# Mutations in an antibody Fv against phosphocarrier protein HPr

Target, phosphocarrier protein HPr: MSEAKFVVSHPAGLHARPASVFVKTCNTFPCDIKVKNVTTNSATVNAKSVLAVLTLGVDSGHEILVTANGDREGEVLTAIKDLIDTNFGESA

Starting Fv, numbered sequentially along each chain: VH: EVQLVESGGGLVQPGGSLRLSCAASGFLSSHSVINWVRQAPGKGLEWVSWIYLGADIIYYADSVKGRFTISRDNAKNSLSLQMNSLRDEDTAVYYCARIDTRILNGGMDVWGQGTTVTVSS VL: DIQMTQSPSSVSASVGDRVTITCRASQGIFYSLAWYQQKPGKAPKFLIYAASTLASGVPSRFSGSGSGTDFTLTISSLQPEDFATYYCLQLYGDPLTFGGGTKVEIK

Predicted starting complex, target first:
């Protein structure tokens, strides 16, 4: 099991397109991936479900905890850091 | 207050097509996920598909994937479910139901009254 | 897929009885569970979300509990309008899956 916290800096947080890109990235890995909104102290949800991720209410500036467990779990955390650092594939 | 009304059900032969509509009265927020859920006669509830209105993300159950297609018409505040290559097992009452994604761990809180699809020879 | 096993499949009860219905998930789903009530010929009615939160307008005799894999819906004092079929729904993963239903019948 590997986990890390990330600050989501995208202006839309994890709503709409950023949520879709986040979940799509998580679905490229075979391991179990979970996410919670640390800022709001949310329940933990399945990071591979768009519906679940949307319900976290992650706004810009919120901190999330991502937990990966299984094959390639360390690569998940790197991929998510890269997503956030590249503004979910957008220039900003 | 949002209300949902399904329409377009009917009798069709196996291999045929039908198009269902889910019309909303009131405002459907872009935070909405609209589901299709069906119930075969005397059976339980089965999830069919959903669409997230914020980004047009769509998921289908494996049993209908490739045969059913959701589309939306924002001008008419409605969604369609195009059902092709229909089979006997698709016979059911079809409901549309909303999830408001602003509610943490929310469920399907608004349901239509359903429209009946019968697939038989 | 996450399987939801609901029990019992039916229960016969009298007005005033305490009724308990259970749902078991095939894997942990945290609190991502809702309960619905359905009467014949009607659409399901939203009762409970997040395992234990009552939906607006639902009488306080309904309660939900549980987390992880084991969940319970309780009706503390059954009323005539409560004779119906009850379903759980997991919203943790795709596809969304319902339990098989529990029919509550008059004794």
């Amino acid at each position: 099991m590997s986990e890390a916290k990330f600050v989501v800096s995208h202006p839309a947080g994890l709503h709409a397109r950023p949520a879709s890109v986040f979940v799509k990235t998580c679905n490229t890995f075979p391991c179990d991936i979970k996410v919670k909104n640390v800022t709001t102290n949310s329940a933990t949800v399945n990071a591979k479900s768009v519906l679940a991720v949307l319900t976290l209410g992650v706004d810009s500036g919120h901190e999330i905890l991502v937990t990966a467990n299984g094959d390639r779990e360390g690569e998940v955390l790197t991929a998510i850091k890269d997503l956030i650092d590249t503004n979910f594939g957008e220039s900003a | 207050e949002v209300q949902l009304v399904e329409s377009g059900g009917g009798l069709v032969q196996p291999g045929g097509s039908l198009r269902l509509s889910c019309a909303a009265s009131g405002f459907l927020s872009s935070h909405s996920v609209i589901n299709w859920v069906r119930q075969a006669p005397g059976k339980g509830l089965e999830w069919v598909s959903w669409i997230y209105l914020g980004a047009d993300i769509i998921y289908y159950a494996d049993s209908v994937k490739g045969r059913f297609t959701i589309s939306r018409d924002n001008a008419k505040n409605s969604l369609s479910l195009q059902m092709n290559s229909l089979r006997d097992e698709d016979t059911a009452v079809y409901y549309c139901a909303r999830i408001d994604t602003r509610i943490l761990n929310g469920g399907m809180d608004v349901w239509g009254q359903g429209t009946t699809v019968t697939v038989s020879s | 897929d996450i399987q939801m096993t609901q029990s019992p499949s039916s229960v016969s009860a009298s007005v005033g009885d305490r009724v308990t219905i259970t749902c078991r998930a095939s894997q942990g789903i945290f609190y991502s569970l809702a309960w619905y009530q359905q009467k014949p010929g009607k659409a399901p009615k939203f009762l409970i979300y997040a395992a234990s939160t009552l939906a607006s307008g639902v009488p306080s005799r309904f309660s939900g509990s549980g987390s992880g894999t084991d969940f319970t819906l309780t009706i503390s004092s059954l009323q005539p309008e409560d004779f119906a079929t009850y379903y759980c729904l997991q919203l943790y993963g795709d596809p969304l899956t319902f339990g098989g239903g529990t029919k509550v019948e008059i004794k």

All structures and binding changes described here are computational predictions, not measurements.

## 1. Heavy-chain Leu104→Gln

Heavy-chain Leu104, in CDR-H3, rests against Ser42, Thr55 and Leu56 of HPr. With Leu104→Gln, predicted binding improves greatly over the starting design.

The glutamine keeps the contact with target Ser42, gives up the other two and forms a hydrogen bond to target Thr40. Nearby, heavy-chain Thr101 meets target Thr55, and heavy-chain Asn105 settles against target Ala43 and bonds to its backbone. An amide probably suits this hydroxyl-bearing patch better than a hydrocarbon does. The variant becomes the template, the design on which further mutations are made.

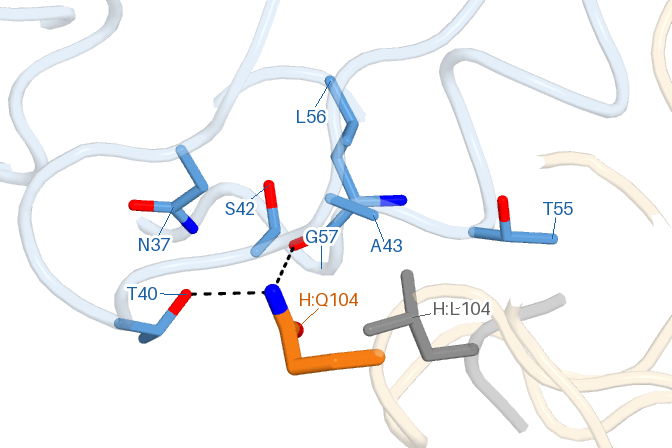
Heavy-chain Leu104→Gln, with the old side chain in gray, the new one in orange and target residues, including Thr40, Ser42 and Thr55, in blue. The close-ups each come from a single predicted structure, whose polar contacts are dashed; a bond that most other predictions lack is treated as absent in the text.

## 2. Light-chain Ser32→Phe

Light-chain Ser32, in CDR-L1, only grazes the target loop residues Thr44 and Val45. The Ser32→Phe variant's affinity is estimated to be far lower than that of the template.

The ring lies against target Val45, but heavy-chain Asn105 loses its hold on target Ala43, and the backbone of light-chain Tyr92 loses its hydrogen bond to target Asn46. The added bulk probably crowds the HPr loop away from these partners. Serine stays.

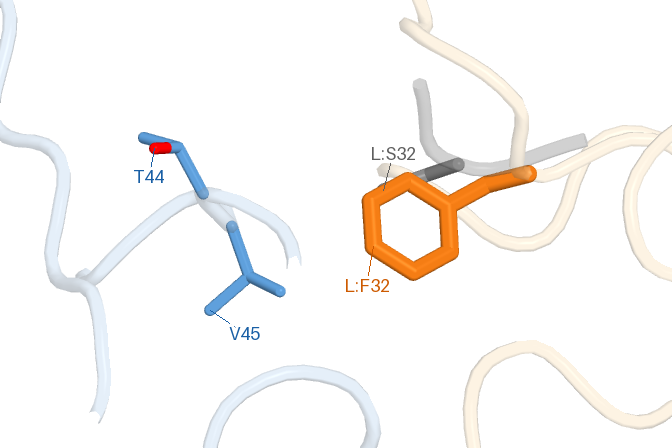
Light-chain Ser32→Phe beside target Thr44 and Val45.

## 3. Light-chain Gly93→Thr

Light-chain Gly93, in CDR-L3, makes only faint contact with target Ser49. Introduced into this binder, Gly93→Thr is a predicted improvement for binding.

The threonine merely brushes target Asn46 and Ser49, so the contacts do not explain the gain. One possibility is that replacing flexible glycine with a β-branched residue steadies the loop. The mutation joins heavy-chain Gln104 in the template.

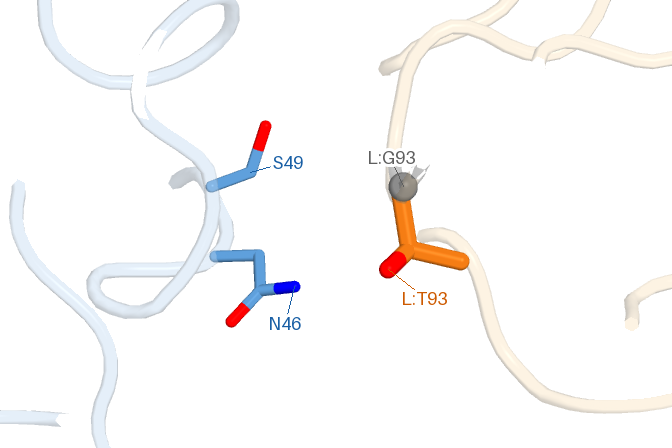
Light-chain Gly93→Thr with target Asn46 and Ser49.

## 4. Heavy-chain Asn105→Ala

Heavy-chain Asn105, in CDR-H3, lies against target Ala43 and hydrogen-bonds to its backbone, while its own backbone bonds to that of target Thr55. From the prediction, it would seem that Asn105→Ala leaves affinity much lower.

Alanine retains only a glancing contact with target Thr55. Even the bond between the backbones disappears, which suggests that the side chain's grip helps hold the main chain in position. The template keeps asparagine.

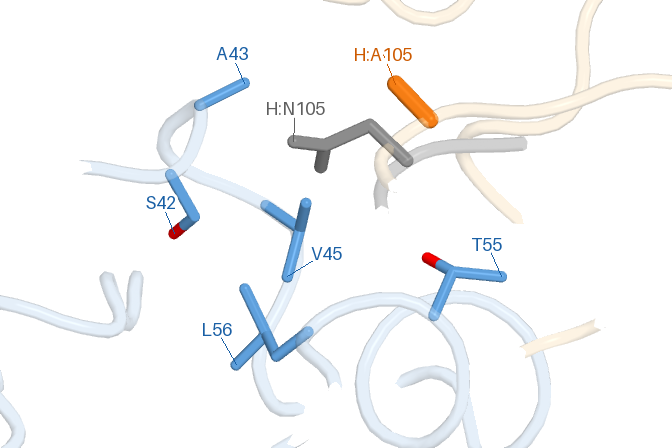
Heavy-chain Asn105→Ala among target Ala43, Val45 and Thr55.

## 5. Heavy-chain Gly106→Asp

The next residue of CDR-H3, heavy-chain Gly106, scarcely reaches target Thr55. With Gly106→Asp, modelled binding worsens sharply.

The aspartate makes no more contact than glycine does. A salt bridge appears between heavy-chain Arg102 and target Asp59, but heavy-chain Gln104 parts from target Ser42, and heavy-chain Asn105 from target Ala43. The loop may need glycine's small size or backbone freedom to place these neighbours, and the new ion pair apparently cannot compensate. Glycine is retained.

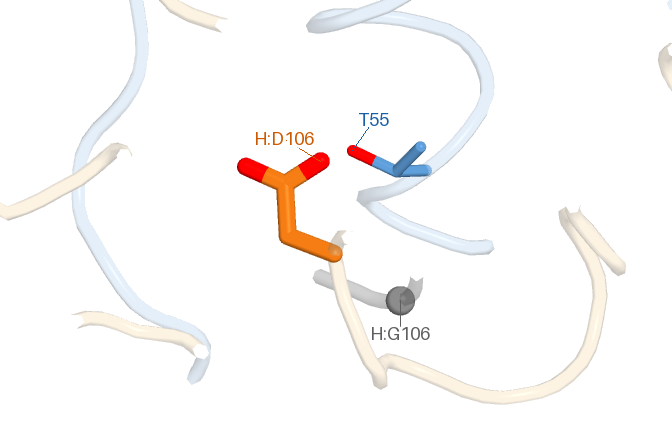
Heavy-chain Gly106→Asp next to target Thr55.

## 6. Heavy-chain Asn105→Ser

This trial puts a hydroxyl side chain in place of heavy-chain Asn105, which links target Ala43 and Thr55. The Asn105→Ser variant's affinity is estimated to fall far below the template's.

Serine finds no lasting contact with HPr. Heavy-chain Gln104 also loses target Ser42, and light-chain Tyr31 loses target Ala43. Polarity alone seems insufficient, since serine, like alanine, is probably too short to reach the target backbone. The template is unchanged.

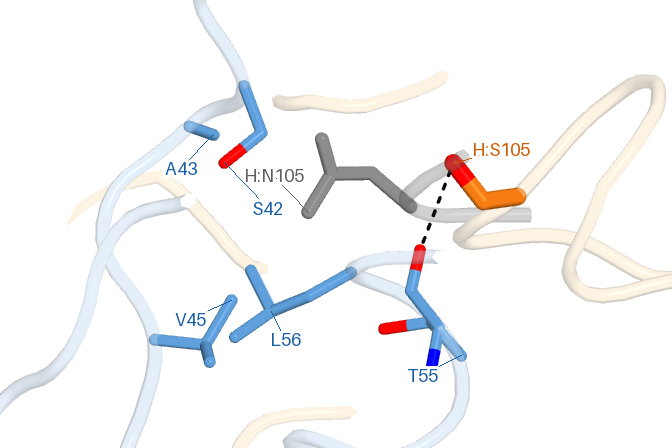
Heavy-chain Asn105→Ser with target Ser42, Ala43 and Thr55.

## 7. Light-chain Phe30→Tyr

Light-chain Phe30, in CDR-L1, leans on Lys34 in a strand of HPr and Thr44 in one of its loops. Phe30→Tyr is computed to be a neutral change for binding.

Tyrosine touches the same two residues, and its hydroxyl gains no hydrogen bond to the target. The two rings appear to do the same job, and the mutation is not carried forward.

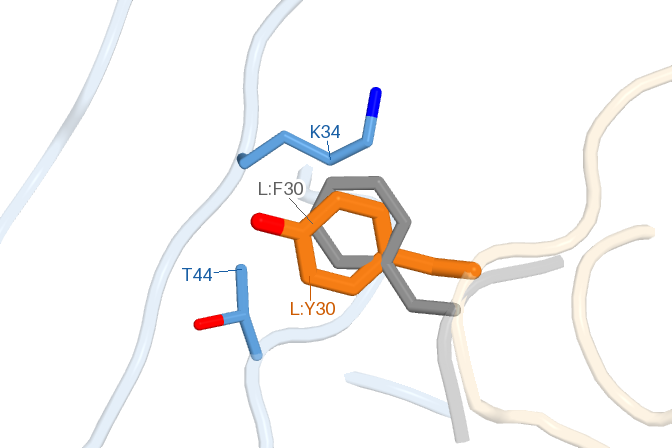
Light-chain Phe30→Tyr beside target Lys34 and Thr44.

## 8. Heavy-chain Thr101→Tyr

Heavy-chain Thr101, in CDR-H3, sits against Leu54 and Thr55 on a target helix. It would seem that Thr101→Tyr leaves predicted affinity about where it was.

The tyrosine preserves both contacts and extends to target His15, while heavy-chain His31 loses its own contact with that histidine. The larger residue fits, but may simply trade one interaction for another. Threonine remains in the template.

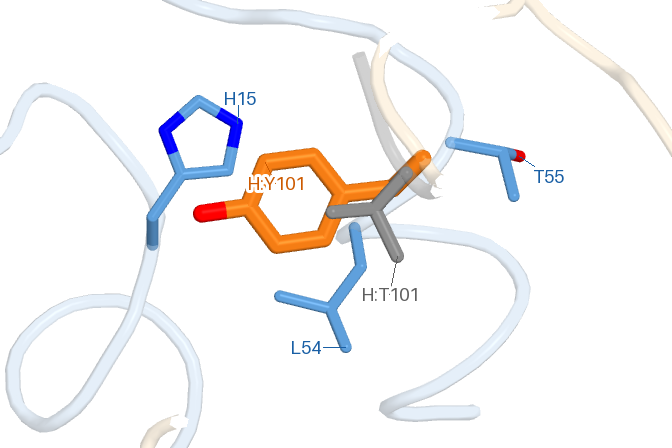
Heavy-chain Thr101→Tyr with target His15, Leu54 and Thr55.

## 9. Light-chain Ser32→Tyr

Tyrosine now replaces light-chain Ser32, which lies just within reach of target Thr44 and Val45. Expected binding with Ser32→Tyr worsens greatly.

The prediction gives no reliable arrangement for this complex, so no new contacts can be assigned. Taken with the phenylalanine result, the outcome suggests that there is too little room here for an aromatic ring. Serine is again kept.

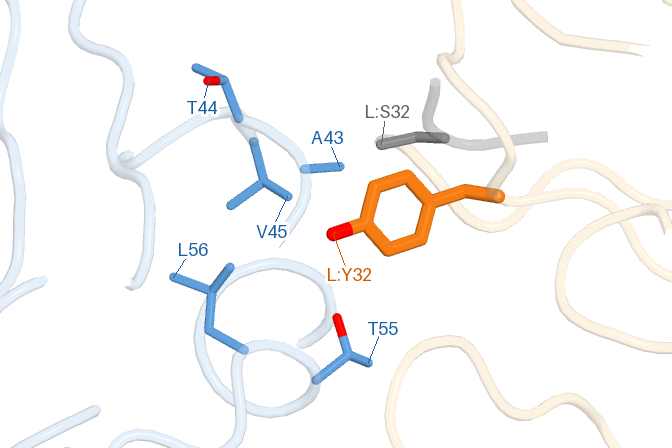
Light-chain Ser32→Tyr with target residues including Ala43, Thr44 and Val45.

## 10. Light-chain Phe30→Glu

An acidic side chain replaces the ring of light-chain Phe30, which contacts target Lys34 and Thr44. The Phe30→Glu variant's affinity is estimated to be higher than that of the template.

Glutamate maintains both contacts and adds a salt bridge to target Lys34, although heavy-chain His31 loses touch with target His15. The charge pairing is the likely source of the gain: phenylalanine and tyrosine can lie along a lysine, but neither offers it an opposite charge. The mutation enters the template.

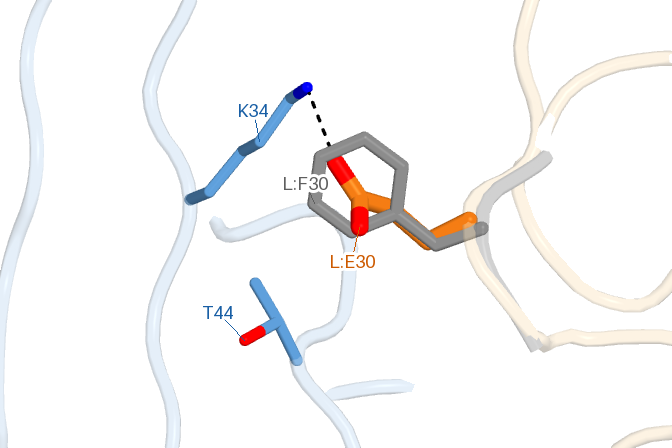
Light-chain Phe30→Glu beside target Lys34 and Thr44.

## 11. Heavy-chain Trp50→Ile

Heavy-chain Trp50, in CDR-H2, covers Val50 and Leu51 on a helix of HPr. Introduced into the template, Trp50→Ile is a large setback for predicted binding.

Isoleucine makes no stable contact with the target, and the Fv shifts. Heavy-chain Tyr52 leaves target Ala16, losing a hydrogen bond, and moves onto target Val50 and Leu51. Heavy-chain Ile57 meets target Ser20, while heavy-chain Thr101 loses target Thr55. The broad indole probably fills a space that isoleucine, though also hydrophobic, cannot. Tryptophan stays.

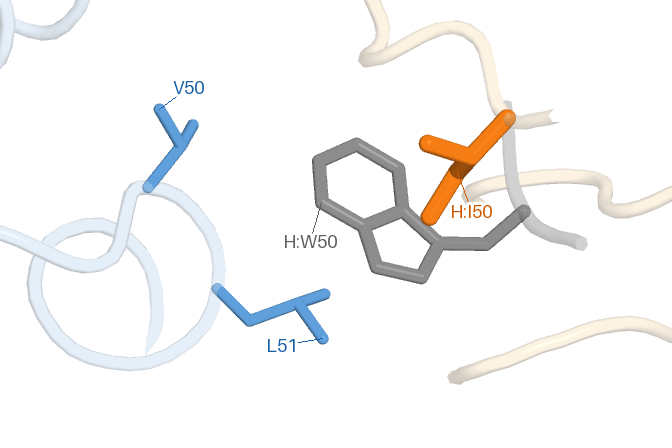
Heavy-chain Trp50→Ile with target Val50 and Leu51.

## 12. Light-chain Tyr92→Gln

Light-chain Tyr92, in CDR-L3, presses against target Asn46 and hydrogen-bonds to it through the light-chain backbone. As modelled, Tyr92→Gln would seem to leave affinity far lower.

Glutamine touches target Val45 and Asn46 and bonds to the latter's backbone, and light-chain Thr93 gains a bond to the same asparagine. However, the original hydrogen bond is gone, as is the contact between heavy-chain Ile57 and target Val50. These exchanges do not readily explain so large a drop, though the ring may help set the loop's geometry. Tyrosine is retained.

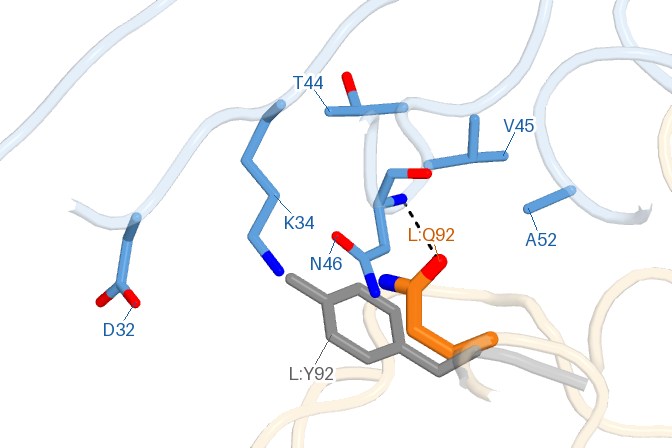
Light-chain Tyr92→Gln among target residues including Lys34, Val45 and Asn46.

## 13. Heavy-chain Asn105→Gln

Heavy-chain Asn105, bonded to the backbones of target Ala43 and Thr55, is lengthened by one methylene group. Predicted binding with Asn105→Gln holds.

Glutamine lacks the hydrogen bond to target Ala43, but lies against that residue and target Val45 and preserves the backbone bond to target Thr55. Comparison with alanine and serine suggests that what matters is enough length to reach the HPr loop and support the backbone pairing, more than one particular side-chain bond. Asparagine stays in the template.

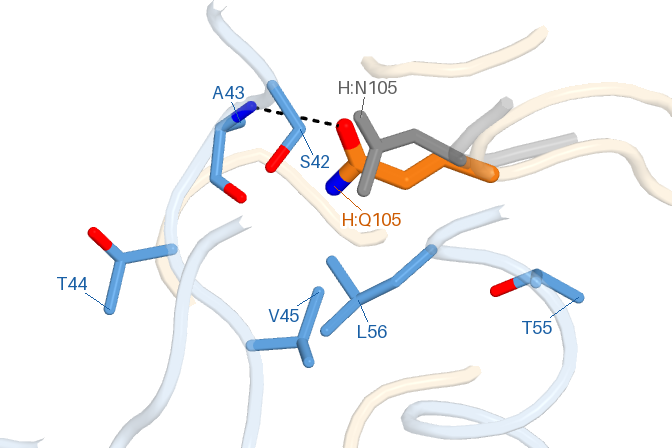
Heavy-chain Asn105→Gln with target Ala43, Val45 and Thr55.

## 14. Light-chain Leu91→Thr

Light-chain Leu91, in CDR-L3, contacts target Leu51 in the starting design but only skims target Ala52 in the template. The Leu91→Thr variant's affinity is estimated to be lower than the template's.

Threonine makes the same marginal contact, while heavy-chain Ile57 separates from target Val50. The direct contacts offer no explanation, but leucine may buttress the surrounding hydrophobic surface better than a smaller, more polar residue. The mutation is set aside.

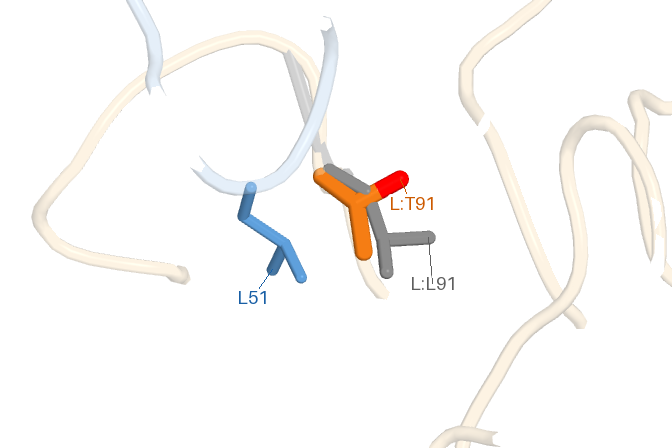
Light-chain Leu91→Thr near target Leu51.

## 15. Heavy-chain Gln104→Asn

Heavy-chain Gln104 hydrogen-bonds to both the side chain and the backbone of target Thr40 and rests on target Ser42. In this binder, Gln104→Asn is predicted to be neutral for binding.

The shorter amide keeps the side-chain bond and the serine contact, and takes target Leu56 as its backbone partner instead. Heavy-chain His31 also regains target His15. Either amide seems able to satisfy this polar site, and glutamine is kept.

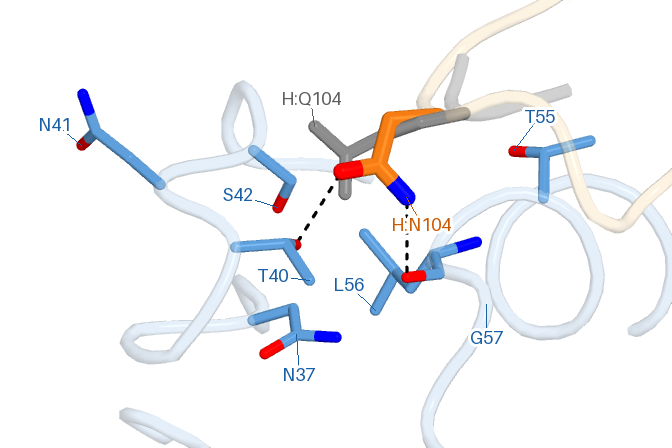
Heavy-chain Gln104→Asn with target Thr40, Ser42 and Leu56.

## The resulting design

The best design carries heavy-chain Leu104→Gln + light-chain Gly93→Thr + light-chain Phe30→Glu. It is predicted to bind far better than the starting Fv, and its interface is modelled with confidence.

Final sequence: VH: EVQLVESGGGLVQPGGSLRLSCAASGFLSSHSVINWVRQAPGKGLEWVSWIYLGADIIYYADSVKGRFTISRDNAKNSLSLQMNSLRDEDTAVYYCARIDTRIQNGGMDVWGQGTTVTVSS VL: DIQMTQSPSSVSASVGDRVTITCRASQGIEYSLAWYQQKPGKAPKFLIYAASTLASGVPSRFSGSGSGTDFTLTISSLQPEDFATYYCLQLYTDPLTFGGGTKVEIK

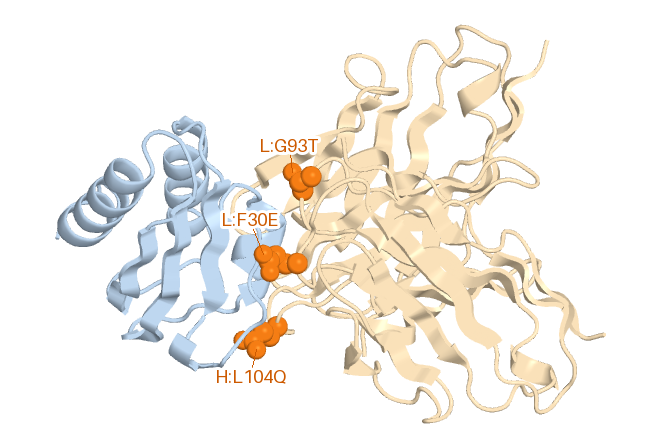
The whole final complex, with HPr in pale blue, the Fv in pale orange and the side chains that differ from the start as orange spheres.

## What HPr asks of a binder

The predictions favor a hydrophobic surface over the target helix bearing Val50, Leu51 and Leu54. Heavy-chain Trp50 appears to need its large ring, and is accompanied by heavy-chain Val33, Tyr52, Ile57 and Ile99 and light-chain Leu96, whose individual contributions are untested. Heavy-chain position 101 accepts threonine or tyrosine.

Around this patch, the predictions favor polar partners of suitable reach. These are an amide at heavy-chain 104 for target Thr40, asparagine or glutamine at heavy-chain 105 to span target Ala43 and Thr55, and glutamate at light-chain 30 opposite target Lys34. In light-chain CDR-L3, they favor Tyr92 against target Asn46, flanked by Leu91 and Thr93, whose benefits may be indirect.

The changes to avoid, on these predictions, are an aromatic ring at light-chain 32, aspartate in place of heavy-chain Gly106, a short side chain at heavy-chain 105, and smaller replacements for heavy-chain Trp50 or light-chain Leu91 and Tyr92. A residue that hardly touches HPr is not necessarily free to change, since a substitution there can cost its neighbours their contacts.